# A nanobody against a SpoOB helical domain

The surface this nanobody covers is largely helical, with a border of loops and strand. It mixes exposed leucines and aromatic rings with polar and acidic side chains. The target is a SpoOB alpha-helical domain-containing protein from Bacillales.

Target sequence: METEKLTVGKALKFARHDFLNELQLMLLYMDLEDTPNARRTLLEATERMRHISMLEKLHMPKTEVWLSTFEWNHTVFSKKIKCNIVAGNRVAEDYAVADYLEQLICAIEKVVDPLEEYIVHIDVGATQDEWSIQLTIEGPLSEIPLKSQTVEGFQVSKICKDEQWTFTLSGQ

Starting nanobody: QVQLVESGGGLVQPGRSLRLSCAASGYGFEFLVLAWYRQAPGKQRELVASISPFLRKIYADSVKGRFTISRDNGKNTVYLQMNSLKPEDTAVYYCNVAYSNYWGQGTQVTVSS

Co-folded model of the target and the binder:
């Protein structure tokens, strides 16, 4: 089945729904008179937006779009993203990285329990010359049949500890 | 346009469990924040639990630790698992799309000796 291309119209629709959902969660906490959690919800939303806005510094537009939007097509996952990106002249195979990330999340999705909570922690790091994207999956998972390897100019490593899987893509 | 149908209510003794289901039809279930509300006789409708598209869950203090909300986007269904039921949980339970006019018809839960 063909992956439907993300249009500007669809992106605006999904982004609007995400924003409304964050506001709705804050309102629900306010209705419960749970001010600490209402405040936490707001602060978490602002931190997420700040980190997402830093992704353009990667200069990897296909990968940036994937990192910002993948949960729209993979709804069993929620996303927590952190970025520490220094401006620089990194050379990366953007399409290959984005394609690998999609294949990876699809492989993970095949082994999730859809009634459980899954959080994908994404750590994006870049120095002047190097970049890395690390996905850590919070939630009960079976073994995923992916191996550490070099893929089109970047390295992929896989670590499983105490049933928590971490996948790291990196390159120069 | 979303239609919501609750089921799973009934009469149970204190300490027992029930599982409520809310089947949704219409477009966009996967984008919705879904909530369970309840209304006891003579009282205002109150929030019980909610679940976001990214599985963030909110519970009223009166049900924390006893109730669990979940969703199955493949079946367009949201669930409320109610354990250790008390007489004060007696109410009509409603499924709702948060902050919208989309409500189910309600399902009665009665907890009585």
């Amino acid at each position: 089945m063909e992956t439907e291309k993300l249009t500007v119209g669809k992106a605006l629709k999904f982004a609007r729904h995400d924003f409304l959902n964050e506001l709705q969660l804050m309102l629900l906490y306010m209705d419960l008179e749970d001010t600490p959690n209402a405040r936490r919800t707001l602060l978490e939303a602002t931190e997420r937006m700040r980190h997402i806005s830093m992704l353009e510094k990667l200069h990897m537009p296909k990968t940036e779009v994937w990192l910002s939007t993948f949960e729209w097509n993979h709804t069993v996952f929620s996303k927590k993203i952190k970025c520490n990106i220094v401006a620089g002249n990194r050379v990366a195979e953007d399409y290959a990285v984005a394609d690998y990330l999609e294949q990876l999340i699809c492989a993970i999705e095949k082994v999730v329990d859809p009634l459980e909570e899954y959080i994908v922690h994404i750590d994006v790091g870049a120095t002047q010359d190097e970049w890395s994207i690390q996905l850590t999956i919070e939630g009960p998972l079976s073994e995923i049949p992916l191996k550490s390897q070099t893929v089109e100019g970047f390295q992929v490593s896989k670590i499983c500890k105490d049933e928590q899987w971490t996948f790291t893509l990196s390159g120069q | 346009q979303v239609q919501l149908v609750e089921s799973g209510g009934g009469l149970v003794q204190p300490g027992r469990s029930l599982r409520l289901s809310c089947a949704a039809s219409g477009y966009g279930f996967e984008f919705l924040v879904l909530a369970w509300y309840r209304q006891a006789p003579g009282k205002q409708r109150e929030l019980v639990a909610s679940i976001s598209p990214f599985l963030r869950k909110i519970y009223a203090d009166s049900v924390k630790g006893r109730f669990t909300i979940s969703r199955d986007n493949g079946k367009n269904t949201v669930y409320l698992q109610m354990n250790s039921l008390k007489p004060e949980d007696t109410a009509v339970y409603y499924c709702n799309v948060a902050y919208s006019n989309y409500w189910g018809q309600g399902t009665q839960v009665t907890v009585s000796s």

Residues are numbered sequentially along each chain, rather than by an antibody convention. Every structure here is computed, as is every judgment of whether binding rises, falls or holds steady; nothing is measured. Each variant is compared with its parent, the best design up to that point.

## The CDR2 loop and its CDR1 neighbors

K57I is predicted to make the nanobody a looser binder than its parent, the starting design. The binder's K57, in CDR2, lies against the target's loop residue E117 and forms a salt bridge with it. Isoleucine has neither the charge nor the reach of lysine, which plausibly explains the loss. The variant cannot be placed reliably on the target, so its own contacts are unknown.

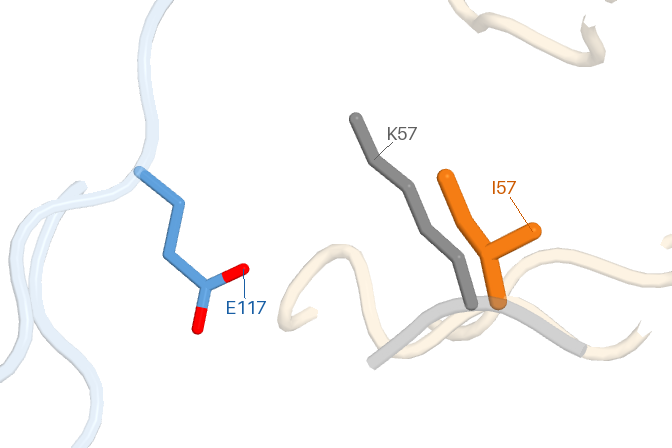
K57I beside the target's E117, with the old side chain in gray, the new one in orange and target residues in blue. Only one of the repeated predictions is pictured each time, with dashes for its possible hydrogen bonds; the text follows the consensus of the predictions, so the two can differ.

Variant L55Y, assessed against the target, gives a predicted loss in affinity. The binder's L55, also in CDR2, rests on the same target residue, E117. A large, rigid tyrosine ring may fit poorly beside this acidic loop, although no dependable model of the complex emerges to show a clash.

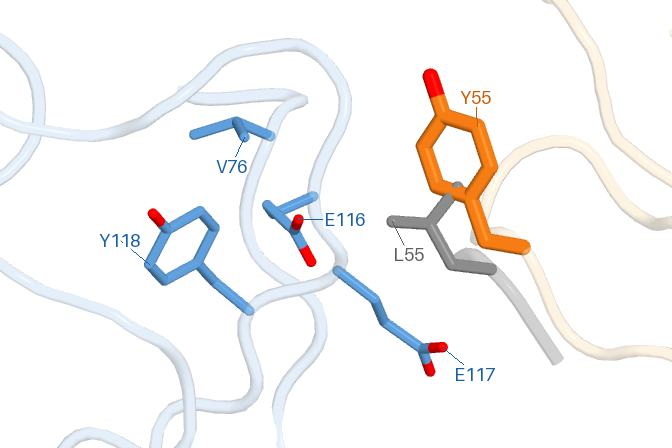
L55Y near the target's V76, E116, E117 and Y118.

For V33N with P53Q, the computed binding verdict is unfavorable. The binder's V33 in CDR1 and P53 in CDR2 both press against N21 on a target helix. Amide side chains could in principle hydrogen-bond to that asparagine, but they replace compact nonpolar contacts, and removing proline also frees the backbone. The variant's position is uncertain, and either replacement could be responsible.

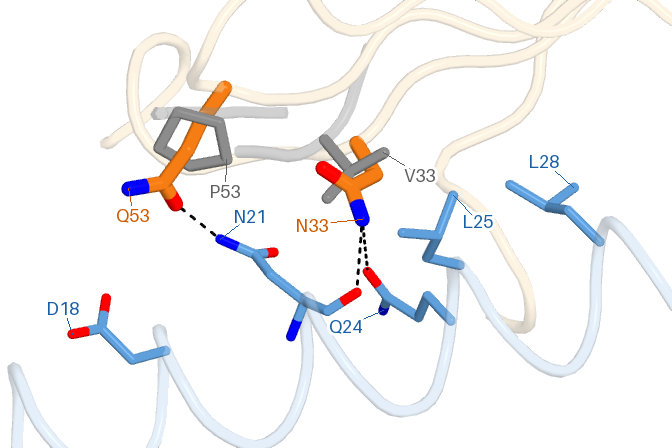
V33N and P53Q with the target's D18, N21, Q24, L25 and L28.

Together, Y27F and R56S are expected to make a much looser binder. In CDR1, the binder's Y27 only grazes the target's K13. R56 in CDR2 does far more: it forms salt bridges with the target's E22 and E44, hydrogen-bonds to T41 and lies across L25. Serine is too short to span these partners and carries no charge. That makes R56S the likelier cause, though the replacements are not separated and no clear binding mode results.

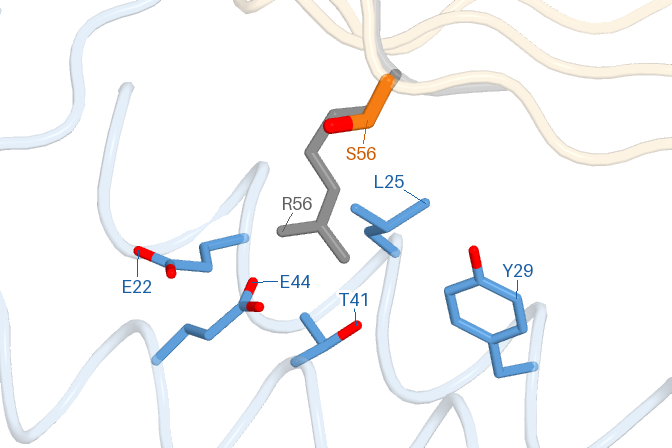
R56S among the target's E22, L25, Y29, T41 and E44.

## Contacts along the target helix

Variant F31Y shows a predicted drop in affinity. The ring of the binder's F31, in CDR1, sits against the target's F14 and H17, while its backbone hydrogen-bonds to N21. Tyrosine adds only a hydroxyl, yet the complex no longer models convincingly. The site may lack room for that group, or a partner to repay the cost of stripping away its water.

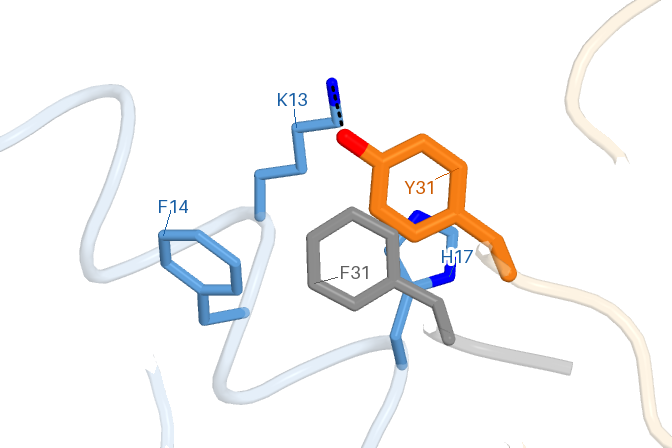
F31Y against the target's K13, F14 and H17.

For P53L alone, the modelled effect on binding is unfavorable. The binder's P53 contacts the target's N21, and its ring restrains the CDR2 backbone. Leucine keeps the nonpolar character but is bulkier and gives up that restraint. Its placement is unresolved, but this result and the earlier pair containing glutamine are both consistent with a need for proline's compact shape.

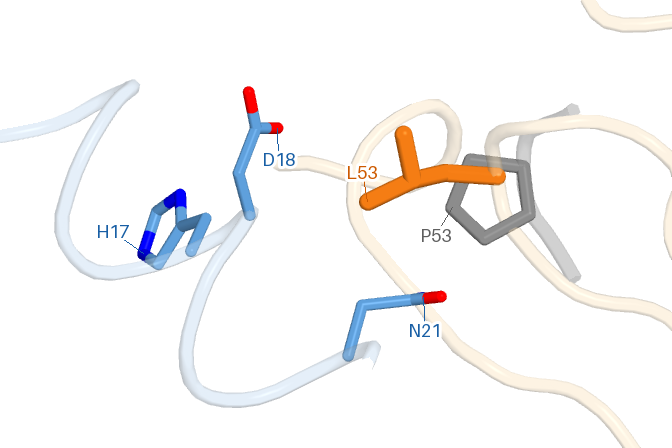
P53L near the target's H17, D18 and N21.

F31Y combined with R56M is predicted to loosen binding, and the variant finds no well-defined position. Methionine could preserve some of the binder's contact with the target's L25, but it cannot form arginine's salt bridges to E22 and E44. Because F31Y is already unfavorable alone, this pair says little about the separate cost of R56M.

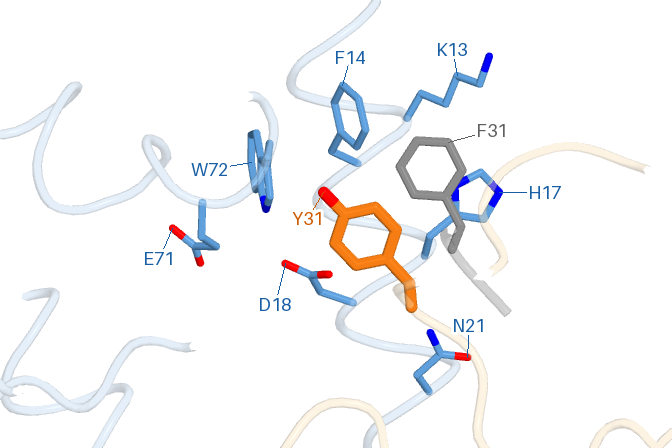
F31Y with the target's K13, F14, H17, D18, N21, E71 and W72.

The variant carrying F31L and Y99V loses affinity in the calculation. The binder's Y99, in CDR3, lies on the target's Q24, L27, L28 and D31, and hydrogen-bonds to D31 and the backbone of L27 and L28. Valine offers neither that broad face nor a hydroxyl, while leucine at position 31 removes the ring that meets the target's F14 and H17. Either loss could matter, and there is no trustworthy structure to distinguish them.

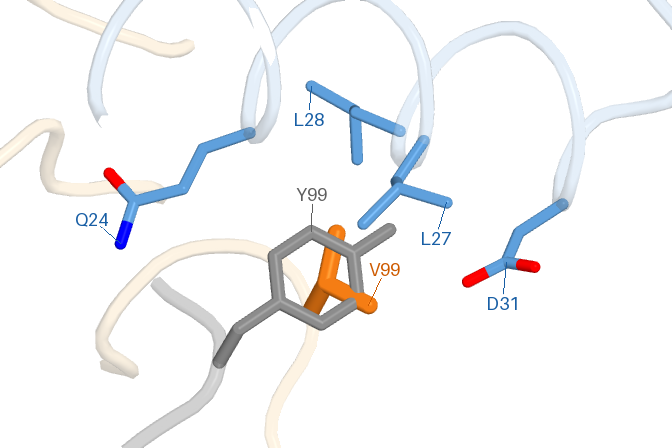
Y99V beside the target's Q24, L27, L28 and D31.

With L55N and A98S, the predicted verdict on binding is unfavorable. Asparagine puts a polar group where the binder's L55 meets the target's E117. In CDR3, A98 hydrogen-bonds to the target's Q24 through its backbone, something serine could also do. The parent's contacts therefore offer no clear explanation, and the variant's own arrangement remains undetermined.

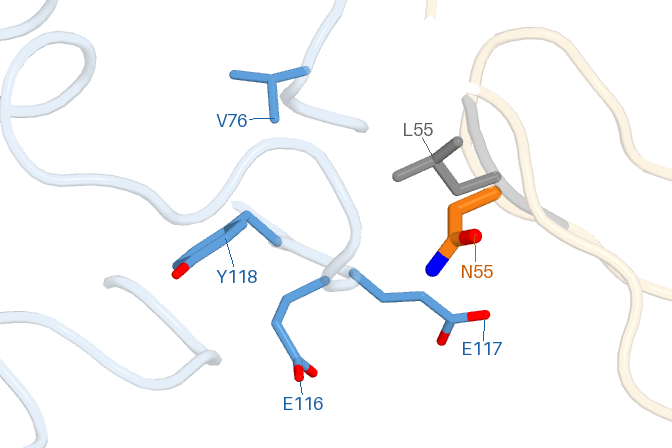
L55N laid onto the parent's pose, near the target's V76, E116, E117 and Y118.

V33Q together with Y99M is expected to weaken binding greatly. Glutamine brings a longer, polar chain to the spot where the binder's V33 meets the target's N21. Methionine can cover leucines, but cannot reproduce the hydrogen bonds of the binder's Y99 around the target's L27, L28 and D31. No credible complex is obtained, and the damage cannot be assigned to one replacement.

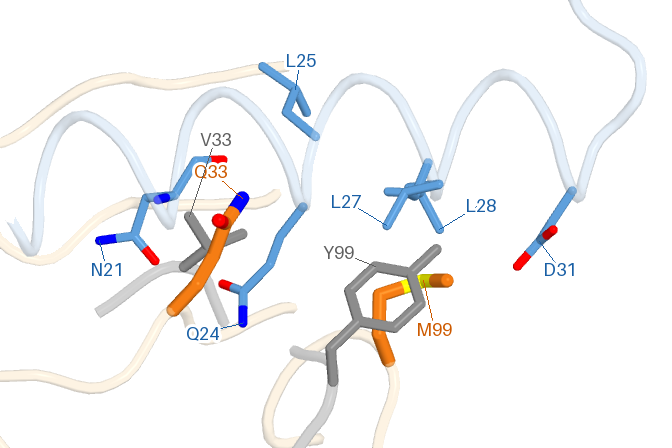
Y99M and V33Q with the target's N21, Q24, L25, L27, L28 and D31.

## The rim of the interface

Variant Y27E with L55N brings a predicted gain in affinity and becomes the parent. The binder's E27 has no persistent target contact, where tyrosine brushed K13. N55 lightly touches the target's P114, E116 and E117, where leucine rested on E117. A small amide may suit this polar loop, but such sparse contacts do not explain the gain. L55N also appeared in the unfavorable pair with A98S, so its effect may depend on its companion, and neither replacement can take sole credit here.

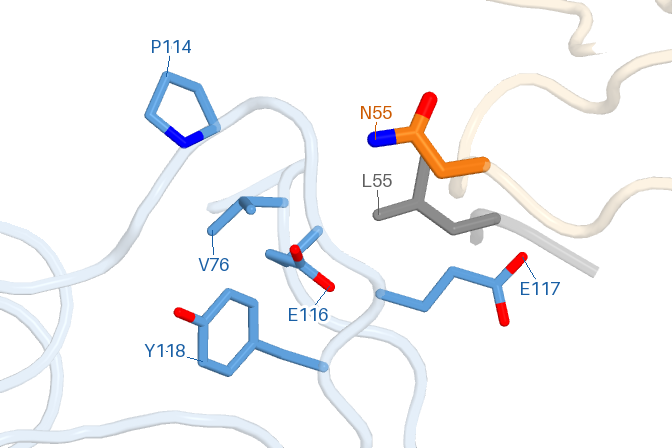
L55N beside the target's V76, P114, E116, E117 and Y118.

For E30R, the computed verdict is favorable, and the replacement is carried forward. The binder's E30, in CDR1, makes no lasting contact with the target. R30 lies against the target's F14 and hydrogen-bonds to the backbone of W72. Arginine's length and ability to donate hydrogen bonds probably let an idle position join the interface, and a positive charge may also suit a site with so many acidic residues.

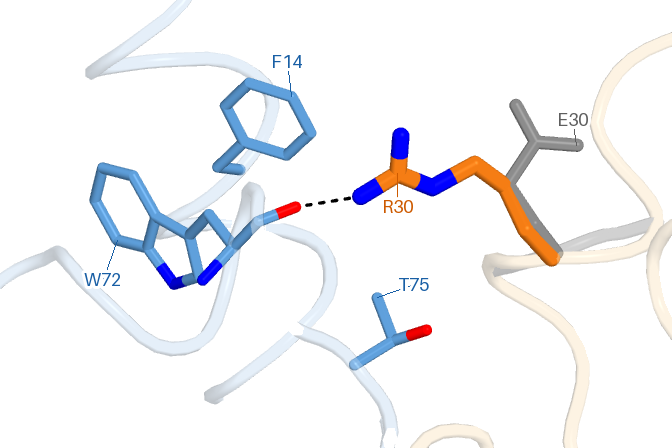
E30R with the target's F14, W72 and T75.

## The helical face and the adjoining strand

R30L with I58Q is predicted to make a far looser binder than the parent, which now carries Y27E, E30R and L55N. Leucine at position 30 cannot supply the side-chain hydrogen bond to the target's W72 backbone. In CDR2, the binder's I58 covers the target's L25, L28 and Y29, a hydrophobic patch where an amide would be costly to bury. Both changes may contribute, and the variant does not settle into a reliable orientation.

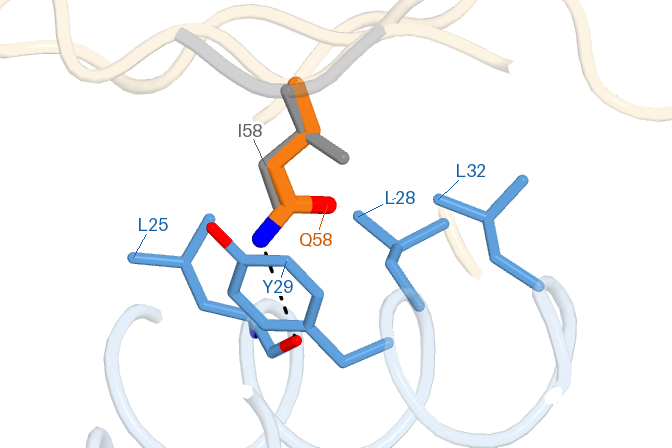
I58Q over the target's L25, L28, Y29 and L32.

Variant V33P with R56H shows a large predicted loss in affinity. In this parent, the binder's V33 contacts the target's N21 and Q24, while R56 pairs with E22 and rests on L25. Proline may distort the backbone at position 33, and histidine is shorter than arginine and usually uncharged. These explanations remain inferences, since the changes come together and the bound structure is uncertain.

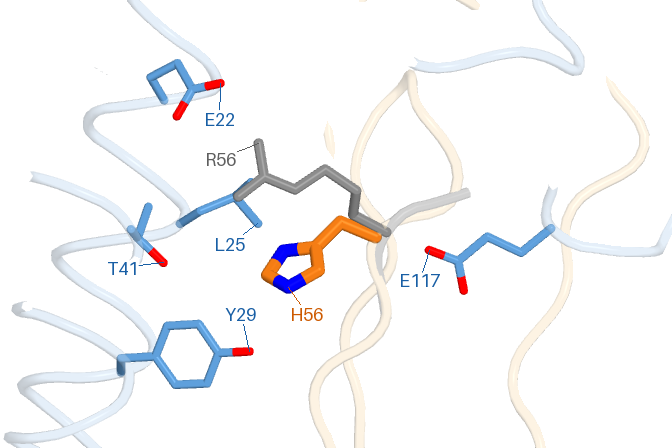
R56H laid onto the parent's pose, among the target's E22, L25, Y29, T41 and E117.

For Y99F, the modelled binding verdict is unfavorable. The binder's F99 still lies on the target's Q24, L27 and L28, but contact with D31 disappears, along with the hydrogen bonds to D31 and the L27 and L28 backbone. The binder's A98 also loses its backbone hydrogen bond to Q24. Elsewhere, the binder's F54 gains contact with the target's D18, and the binder's N73 hydrogen-bonds to T75, apparently without making up the difference. Since only a hydroxyl is removed, its hydrogen bonds are probably an important part of what tyrosine contributes.

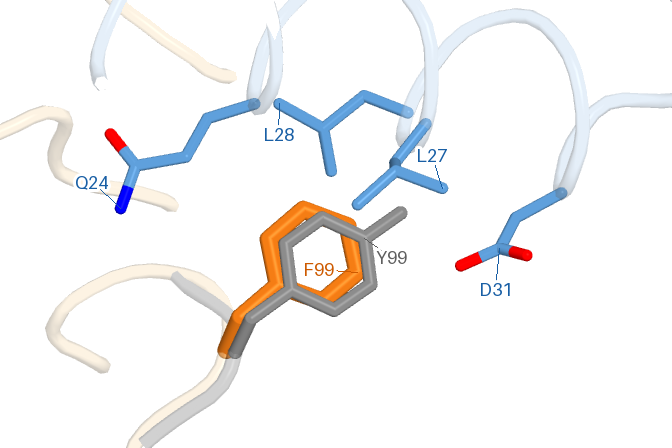
Y99F beside the target's Q24, L27, L28 and D31.

F54H is predicted to make a tighter binder and is retained. In the parent's CDR2, F54 contacts the target's E71 and T75. H54 keeps those contacts, extends onto the strand residues F77 and S78, and hydrogen-bonds to the backbone of T75 and F77. Histidine seems to suit this edge because it offers a flat ring with nitrogens that can engage exposed backbone. Nearby, the binder's N55 gains a hydrogen bond to the target's E116 backbone, while R56 regains its salt bridge with E44 and touches E117.

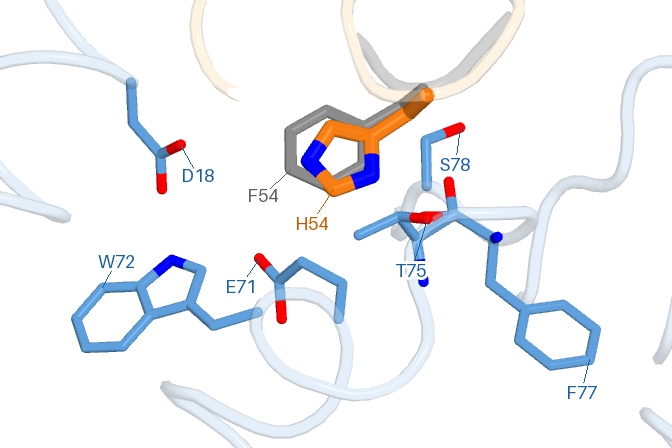
F54H among the target's D18, E71, W72, T75, F77 and S78.

## What the target asks of a binder

The best design combines Y27E, E30R, F54H and L55N. Its predicted binding is much stronger than that of the starting nanobody, and its interface is modelled with confidence.

Final nanobody: QVQLVESGGGLVQPGRSLRLSCAASGEGFRFLVLAWYRQAPGKQRELVASISPHNRKIYADSVKGRFTISRDNGKNTVYLQMNSLKPEDTAVYYCNVAYSNYWGQGTQVTVSS

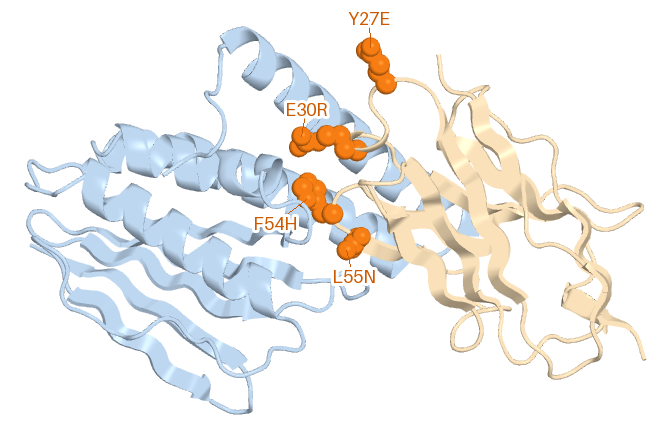
The whole final complex, with the target in pale blue, the binder in pale orange and the side chains that differ from the start as orange spheres.

Along the target's helical face, the predictions favor keeping close-fitting nonpolar side chains: the binder's F31 against F14 and H17, V33 and P53 against N21, and I58 over L25, L28 and Y29. Framework residue L47, never varied, covers the target's L28 and L32. Position 99 favors tyrosine, with its ring on the leucines and its hydroxyl available for hydrogen bonding.

Beside the target's acidic residues, the predictions favor long, positive side chains. The binder's R56 pairs with E22 and E44, despite lying near the like-charged R48. Lysine is preferred to isoleucine at position 57, although in the final model it hydrogen-bonds to the target's L115 backbone instead of pairing with E117.

At the rim, they favor polar groups that reach target backbone: the binder's R30 to W72, H54 to T75 and F77, and, less certainly, N55 to P114 and E116. The single replacements argue against tyrosine at binder positions 31 and 55, leucine at 53 and removal of the hydroxyl at 99. Replacing V33, R56 or I58 also looks best avoided, though that evidence comes only from paired changes.